# Design review: a minibinder for lachrymatory factor synthase

The target is lachrymatory factor synthase from Aristolochia, possibly a single domain of it: MRTPKPIFRNLVPPSLSISNSAQSSADDNASPPAKWGGKATGKVNGASADQVWKLMEDYGSVDKWLPTIDSVSIVEGEPGKVGCVRYCTGPPGPGSDTPTFTNEKLVKFDHATRTLSYRVLENNIGFGDYVATWKVVPDSDGGCTIEWSYESEPIPYWEPEKLMGYLGFCVQSMAKAMEEALSAKK

The starting design is an 88-residue minibinder: MLSEKEIQEMVDEIVENKELAEKLKNLLIFIEMVLGDPDILEEIEDFTILEGLEIIEEKLKKMPPSKSVEFALKMVEDLKKALKEKEE

Predicted complex (target, then binder):
Amino acid sequence: MRTPKPIFRNLVPPSLSISNSAQSSADDNASPPAKWGGKATGKVNGASADQVWKLMEDYGSVDKWLPTIDSVSIVEGEPGKVGCVRYCTGPPGPGSDTPTFTNEKLVKFDHATRTLSYRVLENNIGFGDYVATWKVVPDSDGGCTIEWSYESEPIPYWEPEKLMGYLGFCVQSMAKAMEEALSAKK
Amino acid sequence: MLSEKEIQEMVDEIVENKELAEKLKNLLIFIEMVLGDPDILEEIEDFTILEGLEIIEEKLKKMPPSKSVEFALKMVEDLKKALKEKEE
């Protein structure tokens, strides 16, 4: 008799369910402490890079595209100009029952390359020096790809691979939301 | 805490439907943030997927309303619906 329903226990590999307090003594070829960094992507079908960029360039509307942002307001400067700061709120972080917030300062904004970058300032999620870069790249099929890259000091609660998984979810959700919005405008 | 790749591989082994597996992976990545509960996977590990989803849903319904909570509730409902359709 086979069990007919999967269980969550099968989602944890045995090697990871054992505490790894044993010997992490191997720093034989250690580099200097490195900033974290990486790139995640999300595909937008049926819309050009310029169409997607037109949505993305509205810096104060990011809550339309990301499920992790509950509210956004501009607290300094003007949307679309370097120096603009958006105040974003979101769900509680791990180990907290208080909504998260970040102030995000636009530090690069380039229409020619469909690229923006922002730096996280004040926040309650443990971010130190964190910079994200969003870029919209045309694809050969007539659609485009959103690239979300980042560079950061290590962040409490996170590991680089877990953060990359989260950013992957975020950029895929944004790409889908923009794809749907652009499809509905027809 | 598992990477996106490790979660995906585990889900693929248990759930053969690729669309369902992706939805489950995305929920698991997102739900730790929405609930503010880093141990949610451990809390549900001995339940079936449907039972675990019901536990997550109950926790979400006790939270103050927000876009992220509403998004998470929709992810859970879509998964429950997909699981029930597969079981007939």

The site combines the target's N-terminal stretch (Ile7 to Leu11), a patch around Pro67 and Asp70, the region around Pro94, and a helix carrying Lys162, Tyr166 and Phe169. The binder meets it mainly through helices 2 and 5 and the loops between them.

All structures and outcomes here are computed predictions, not laboratory measurements. Each design is compared with the current lead, initially the starting design.

## 1. K67F

Binder Lys67, in helix 5, forms a salt bridge with target Asp63, rests against target Asp70 and hydrogen-bonds to it through its own backbone. Judged against the current lead, the K67F variant's predicted hold is far looser. No reliable bound arrangement emerges, probably because an aromatic ring cannot serve this patch's polar groups.

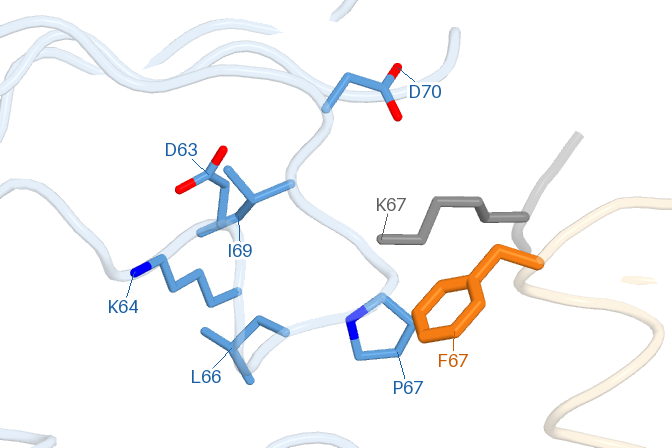
K67F, with the old side chain gray, the new one orange, and target residues including Asp63 and Asp70 blue. Here and below, any dashes link polar atoms that lie close in one sampled model; some don't hold up in repeat predictions, and the text doesn't count them.

## 2. V34L

Binder Val34, in helix 2, only grazes target Pro91 and Pro92. The computed effect of V34L on binding is flat. Leucine settles against target Pro91, while binder Lys67 trades its salt bridge for a hydrogen bond to the backbone of target Ile69. These changes may offset each other.

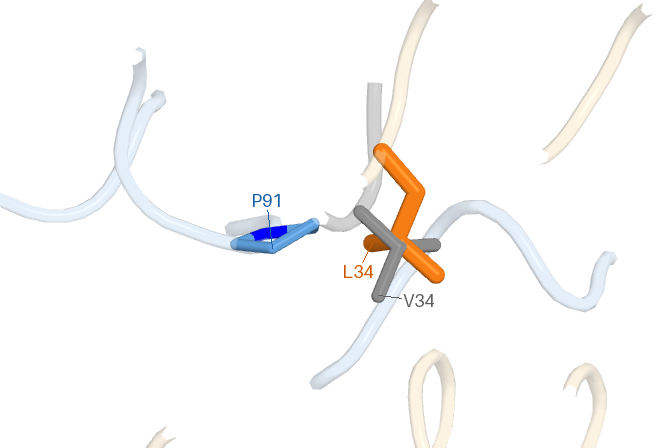
V34L beside target Pro91.

## 3. K67N

This mutation puts a short, neutral amide in place of the binder lysine that engages target Asp63 and Asp70. When K67N is introduced, predicted binding is essentially unchanged. Asparagine hydrogen-bonds to the backbones of target Asp63 and Ile69 and keeps the main-chain bond to Asp70. Alongside K67F, this suggests that polarity matters more here than charge.

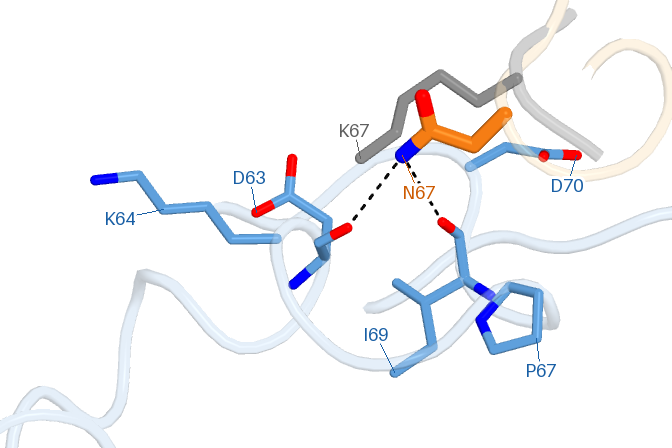
K67N among target residues including Asp63, Ile69 and Asp70.

## 4. G36W

Binder Gly36, in the loop after helix 2, shares a backbone hydrogen bond with target Gly95. The G36W variant's modelled hold is neither firmer nor looser. The binder shifts, and tryptophan lies against target Gly93, Thr100, Ile125 and Trp158. The new packing may simply repay the lost hydrogen bond.

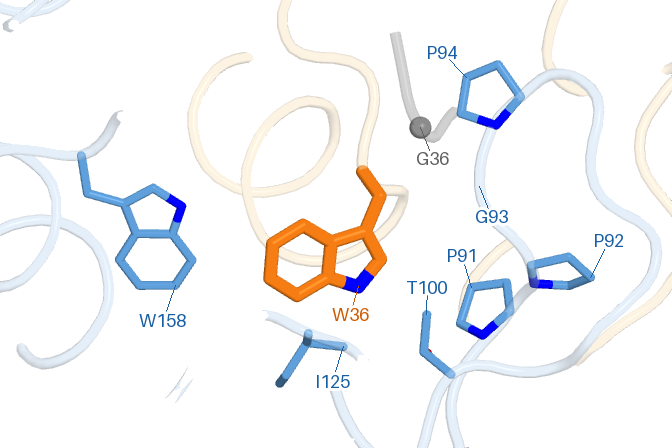
G36W with nearby target residues, including Gly93, Thr100, Ile125 and Trp158.

## 5. F47K

Binder Phe47, in the loop before helix 4, brushes target Ile7 and Phe8. F47K computes as neutral for binding. Although the binder repositions, lysine stays just as peripheral, so the ring seems to contribute little.

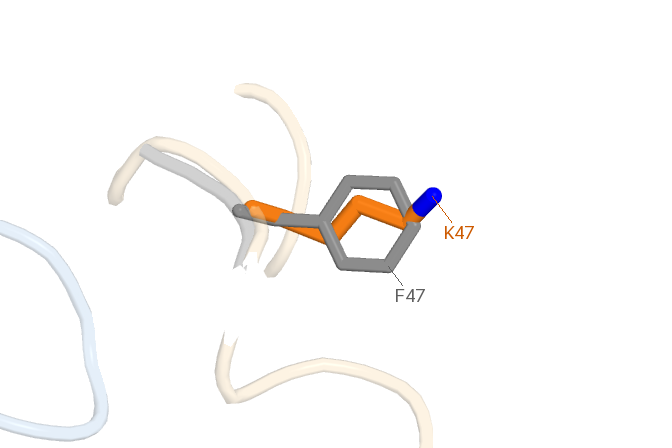
F47K, with no target residue near enough to show.

## 6. S68F

Binder Ser68, in helix 5, hydrogen-bonds to target Asp70 through both backbone and side chain and sits against target Pro91. With S68F, predicted binding is greatly weakened. The binder has no dependable placement. Phenylalanine removes the hydroxyl and is probably too bulky for this close approach.

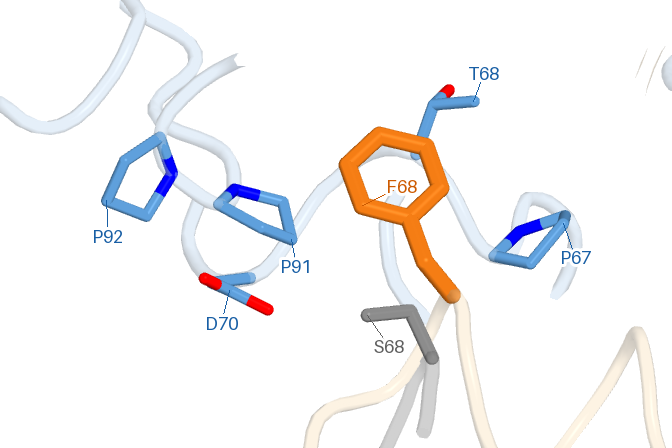
S68F near target Pro67, Thr68, Asp70, Pro91 and Pro92.

## 7. E4R

Binder Glu4, in helix 1, rests against target Gly165. Against the current lead, the E4R variant's predicted hold is looser. Arginine makes no lasting contact, and binder Lys67 loses its salt bridge, though binder Glu87 gains one with target Lys5. A positive charge may be unwelcome near the target helix bearing Lys162.

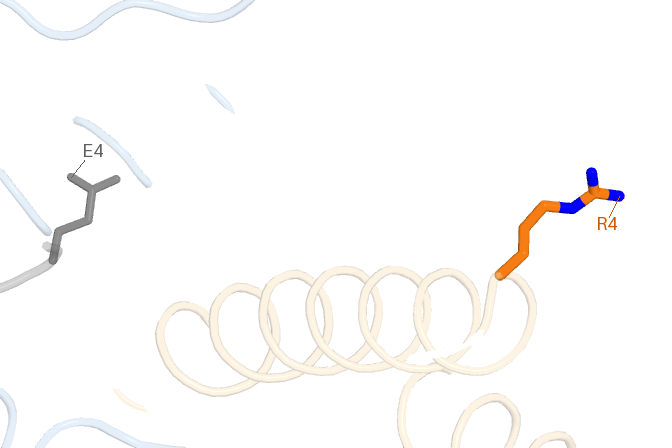
E4R, with the old binder overlaid on the new pose and no target residue in range.

## 8. E32I

Binder Glu32, in helix 2, forms a salt bridge with target Lys162. The computed outcome of E32I is strongly negative for binding. No convincing complex forms in the model. Isoleucine cannot pair with lysine, which suggests that this charge pair helps anchor helix 2.

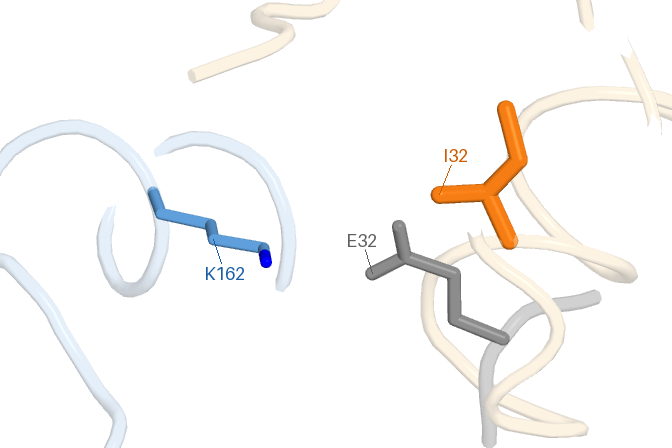
E32I beside target Lys162.

## 9. I49S

Binder Ile49, in helix 4, has only glancing contact with target Ile7 and Phe8. When I49S is introduced, modelled binding is much weaker. The binder's position becomes uncertain. The sparse original contacts do not explain this, but a nonpolar side chain may be needed to support the binder's fold or shield target Phe8.

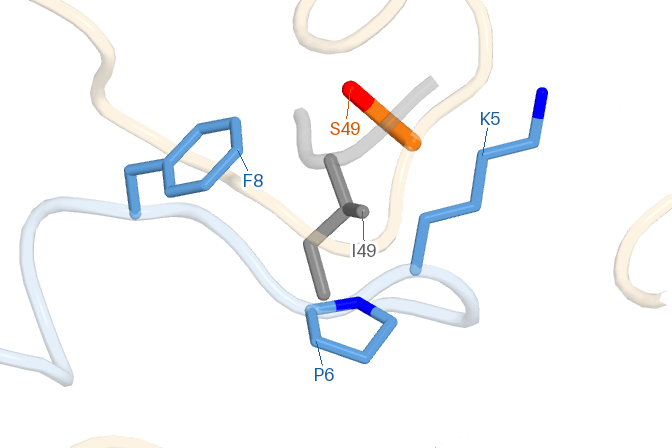
I49S overlaid on the earlier design's pose, near target Lys5, Pro6 and Phe8.

## 10. I49L

The same binder isoleucine, at the edge of target Ile7 and Phe8, now becomes its isomer. The I49L variant's expected hold is looser than the current lead's. Leucine presses on target Phe8, but the binder shifts and its Met75 leaves target Phe169. Shape therefore appears to matter as well as hydrophobicity.

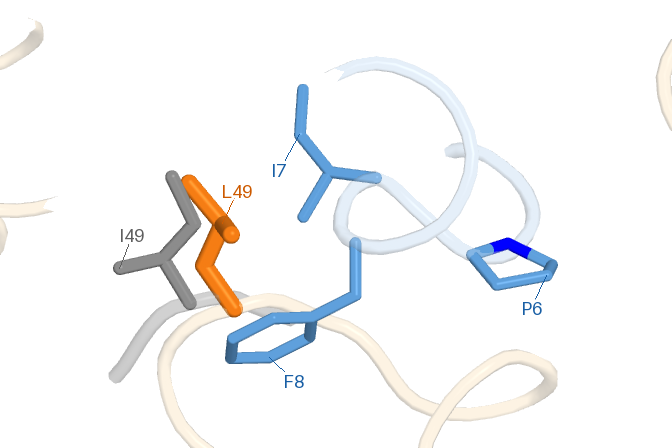
I49L beside target Pro6, Ile7 and Phe8.

## 11. E6S

Binder Glu6, in helix 1, has no persistent target contact. E6S computes as negative for binding. Serine makes no steady contact either, but the binder moves: its Phe30 leaves target Thr68, its Lys67 loses the salt bridge, and its Ser68 loses the backbone bond to target Asp70. Other contacts form, so the cause is unclear and presumably indirect.

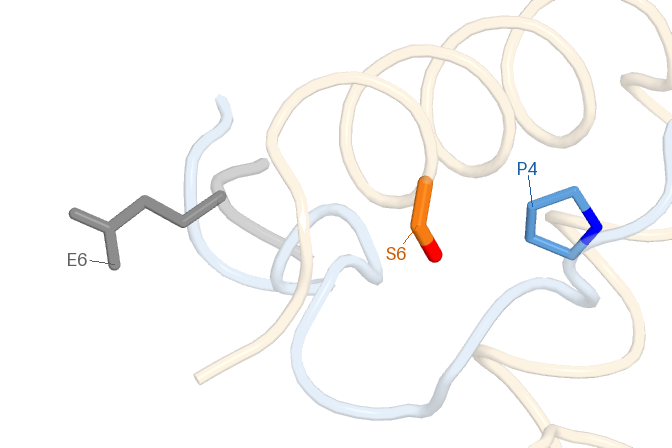
E6S near target Pro4, with the old binder overlaid on the new pose.

## 12. P38L

Binder Pro38, in the loop after helix 2, lies against target Pro94. Introducing P38L weakens predicted binding. Leucine finds no stable partner, and among other rearrangements binder Phe30 loses target Pro67 and Thr68. A larger hydrophobic residue in this loop may disturb how helix 2 sits.

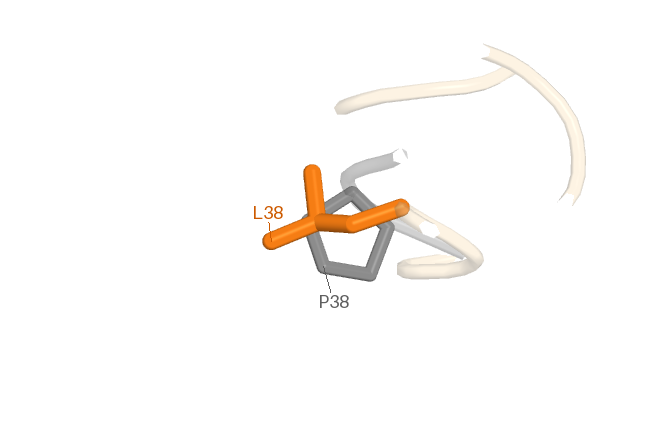
P38L, with the old binder superimposed on the new pose and no target residue close enough to draw.

## 13. T48D

Binder Thr48, just before helix 4, leans on target Ile7. Judged against the current lead, the T48D variant's predicted hold is firmer, and it becomes the new lead.

Aspartate only skims target Pro6 and Phe8, but the binder resettles. Its Asn26, Ile29 and Phe30 gain contacts with target Gly168, Lys162 and Tyr166, respectively, while some contacts with target Asp63, Pro67 and Asp70 are lost. The benefit may come from this seating of helix 2. Aspartate could also cap the start of helix 4.

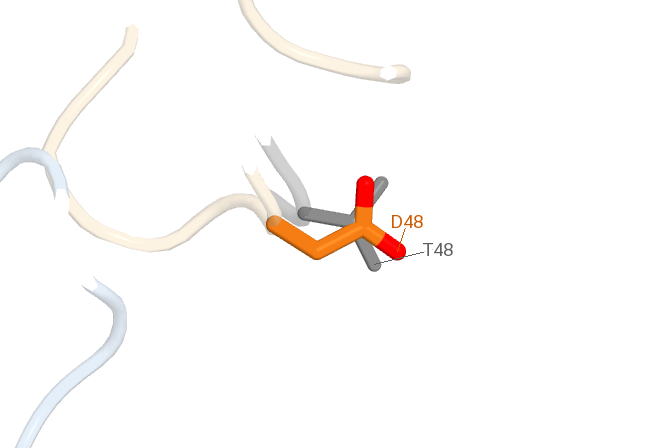
T48D, with the old binder overlaid on the new pose and no target residue near enough to show.

## 14. P38S

In the current lead, which now carries T48D, binder Pro38 no longer touches the target consistently. The computed outcome of P38S is strongly positive for binding, and both mutations are carried forward.

Serine just reaches target Ile18. Elsewhere, binder Phe30 regains target Pro67, binder Val34 meets target Thr68, and binder Phe71 meets target Trp65. A small polar residue may relax the loop and let the helices pack better. P38L was made on a different lead, so leucine and serine are not directly comparable.

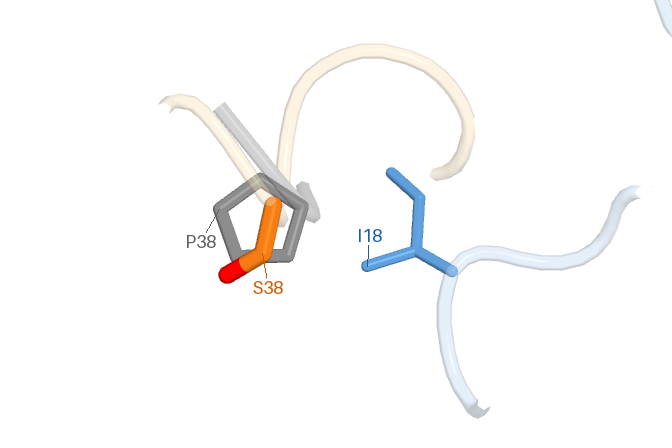
P38S near target Ile18.

## 15. K74R

Binder Lys74, in helix 5, forms a salt bridge with target Glu180. When K74R is introduced, predicted binding stays about the same. Arginine keeps the bridge and adds contact with target Lys176, so either positive side chain appears to serve.

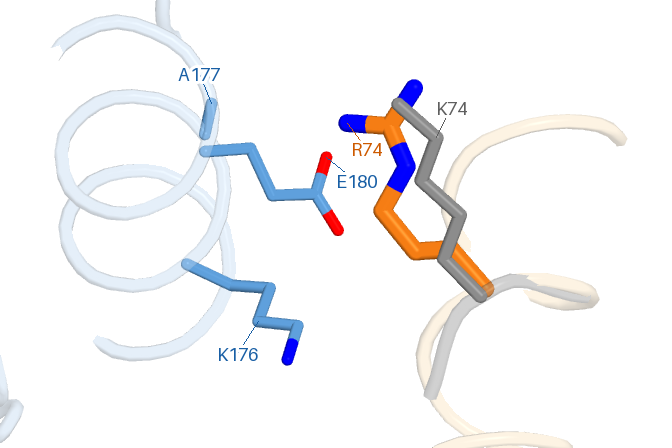
K74R beside target Lys176, Ala177 and Glu180.

## 16. M75Q

Binder Met75, in helix 5, lies against target Phe169 and Gln172. The M75Q variant's modelled hold is about equal to the current lead's. Glutamine retains the Phe169 contact, while target Gln172 loses both its packing here and its hydrogen bond with binder Asn26. Those two interactions seem dispensable.

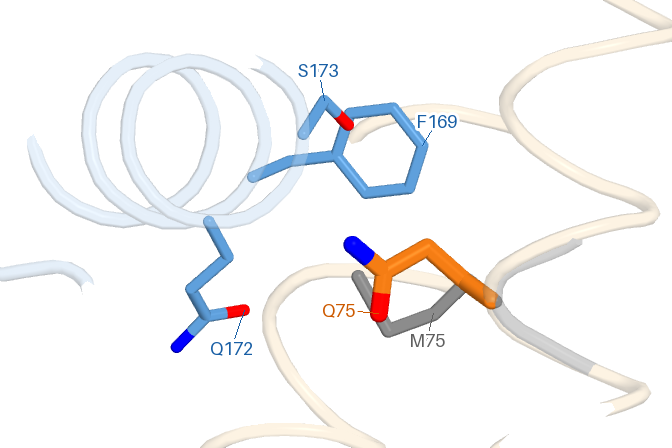
M75Q beside target Phe169, Gln172 and Ser173.

## 17. I49P

In the current lead, binder Ile49 shares a backbone hydrogen bond with target Pro6 and nestles among Pro6, Ile7, Phe8 and Leu11. The computed effect of I49P on binding is flat. Proline cannot donate that bond and keeps only the Leu11 contact, and binder Leu53 leaves target Phe8.

The contacts do not explain this tolerance. Proline is nonpolar and often suits a helix's first turn, and this lead may be more forgiving than the one used for I49S and I49L.

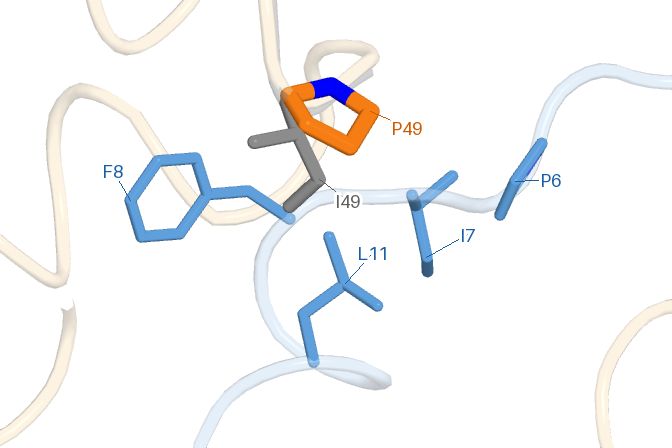
I49P among target Pro6, Ile7, Phe8 and Leu11.

## 18. K23E

Binder Lys23, in helix 2, makes only marginal contact with target Gln172. When K23E is introduced, predicted binding is sharply weakened. No trustworthy placement remains, which so light a contact cannot explain. Reversing the charge may upset the electrostatics of an already acidic binder.

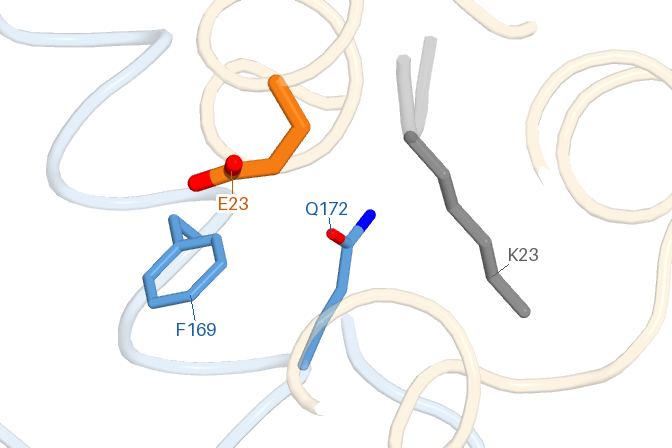
K23E overlaid on the earlier design's pose, near target Phe169 and Gln172.

## The resulting design

The best design carries T48D and P38S and is predicted to bind far better than the start, with a confidently modelled interface.

Its sequence is: MLSEKEIQEMVDEIVENKELAEKLKNLLIFIEMVLGDSDILEEIEDFDILEGLEIIEEKLKKMPPSKSVEFALKMVEDLKKALKEKEE

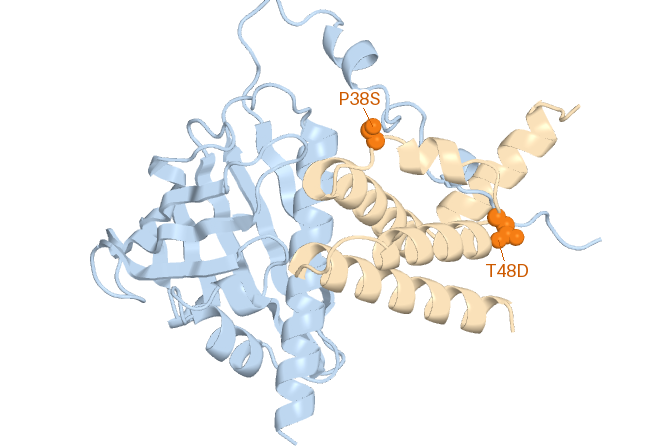
The whole final complex, with the target pale blue, the binder pale orange, and binder Ser38 and Asp48 as orange spheres.

## What this target wants

The predictions favor hydrophobic packing across the middle of the site. Binder Leu24, Leu28, Ile44, Ile49 and Leu53 surround target Phe8. Binder Phe30 spans target Pro67, Thr68, Tyr166 and Phe169, and binder Phe71 covers target Trp65 to Pro67. Apart from position 49, these roles rest on modelled contacts alone.

Around that packing, the predictions favor complementary charges: an acid at binder position 32 for target Lys162, and lysine or arginine at 74 for target Glu180. Salt bridges from binder Glu45 and Asp46 to target Arg9, and from binder Asp78 to target Lys176, are modelled but untested. On the binder, keep position 67 polar, 68 small and able to hydrogen-bond, and 49 nonpolar, with isoleucine the safest choice.

Both predicted gains come from small polar loop residues, Asp48 and then Ser38, which hardly touch the target and seem to act by reseating the binder. The predictions disfavor phenylalanine at binder position 67 or 68 and charge reversal at 4 or 23. In the starting design they also disfavor isoleucine at 32, serine at 6 or 49, and leucine at 38 or 49. Avoid assuming that a residue with little target contact is free to change.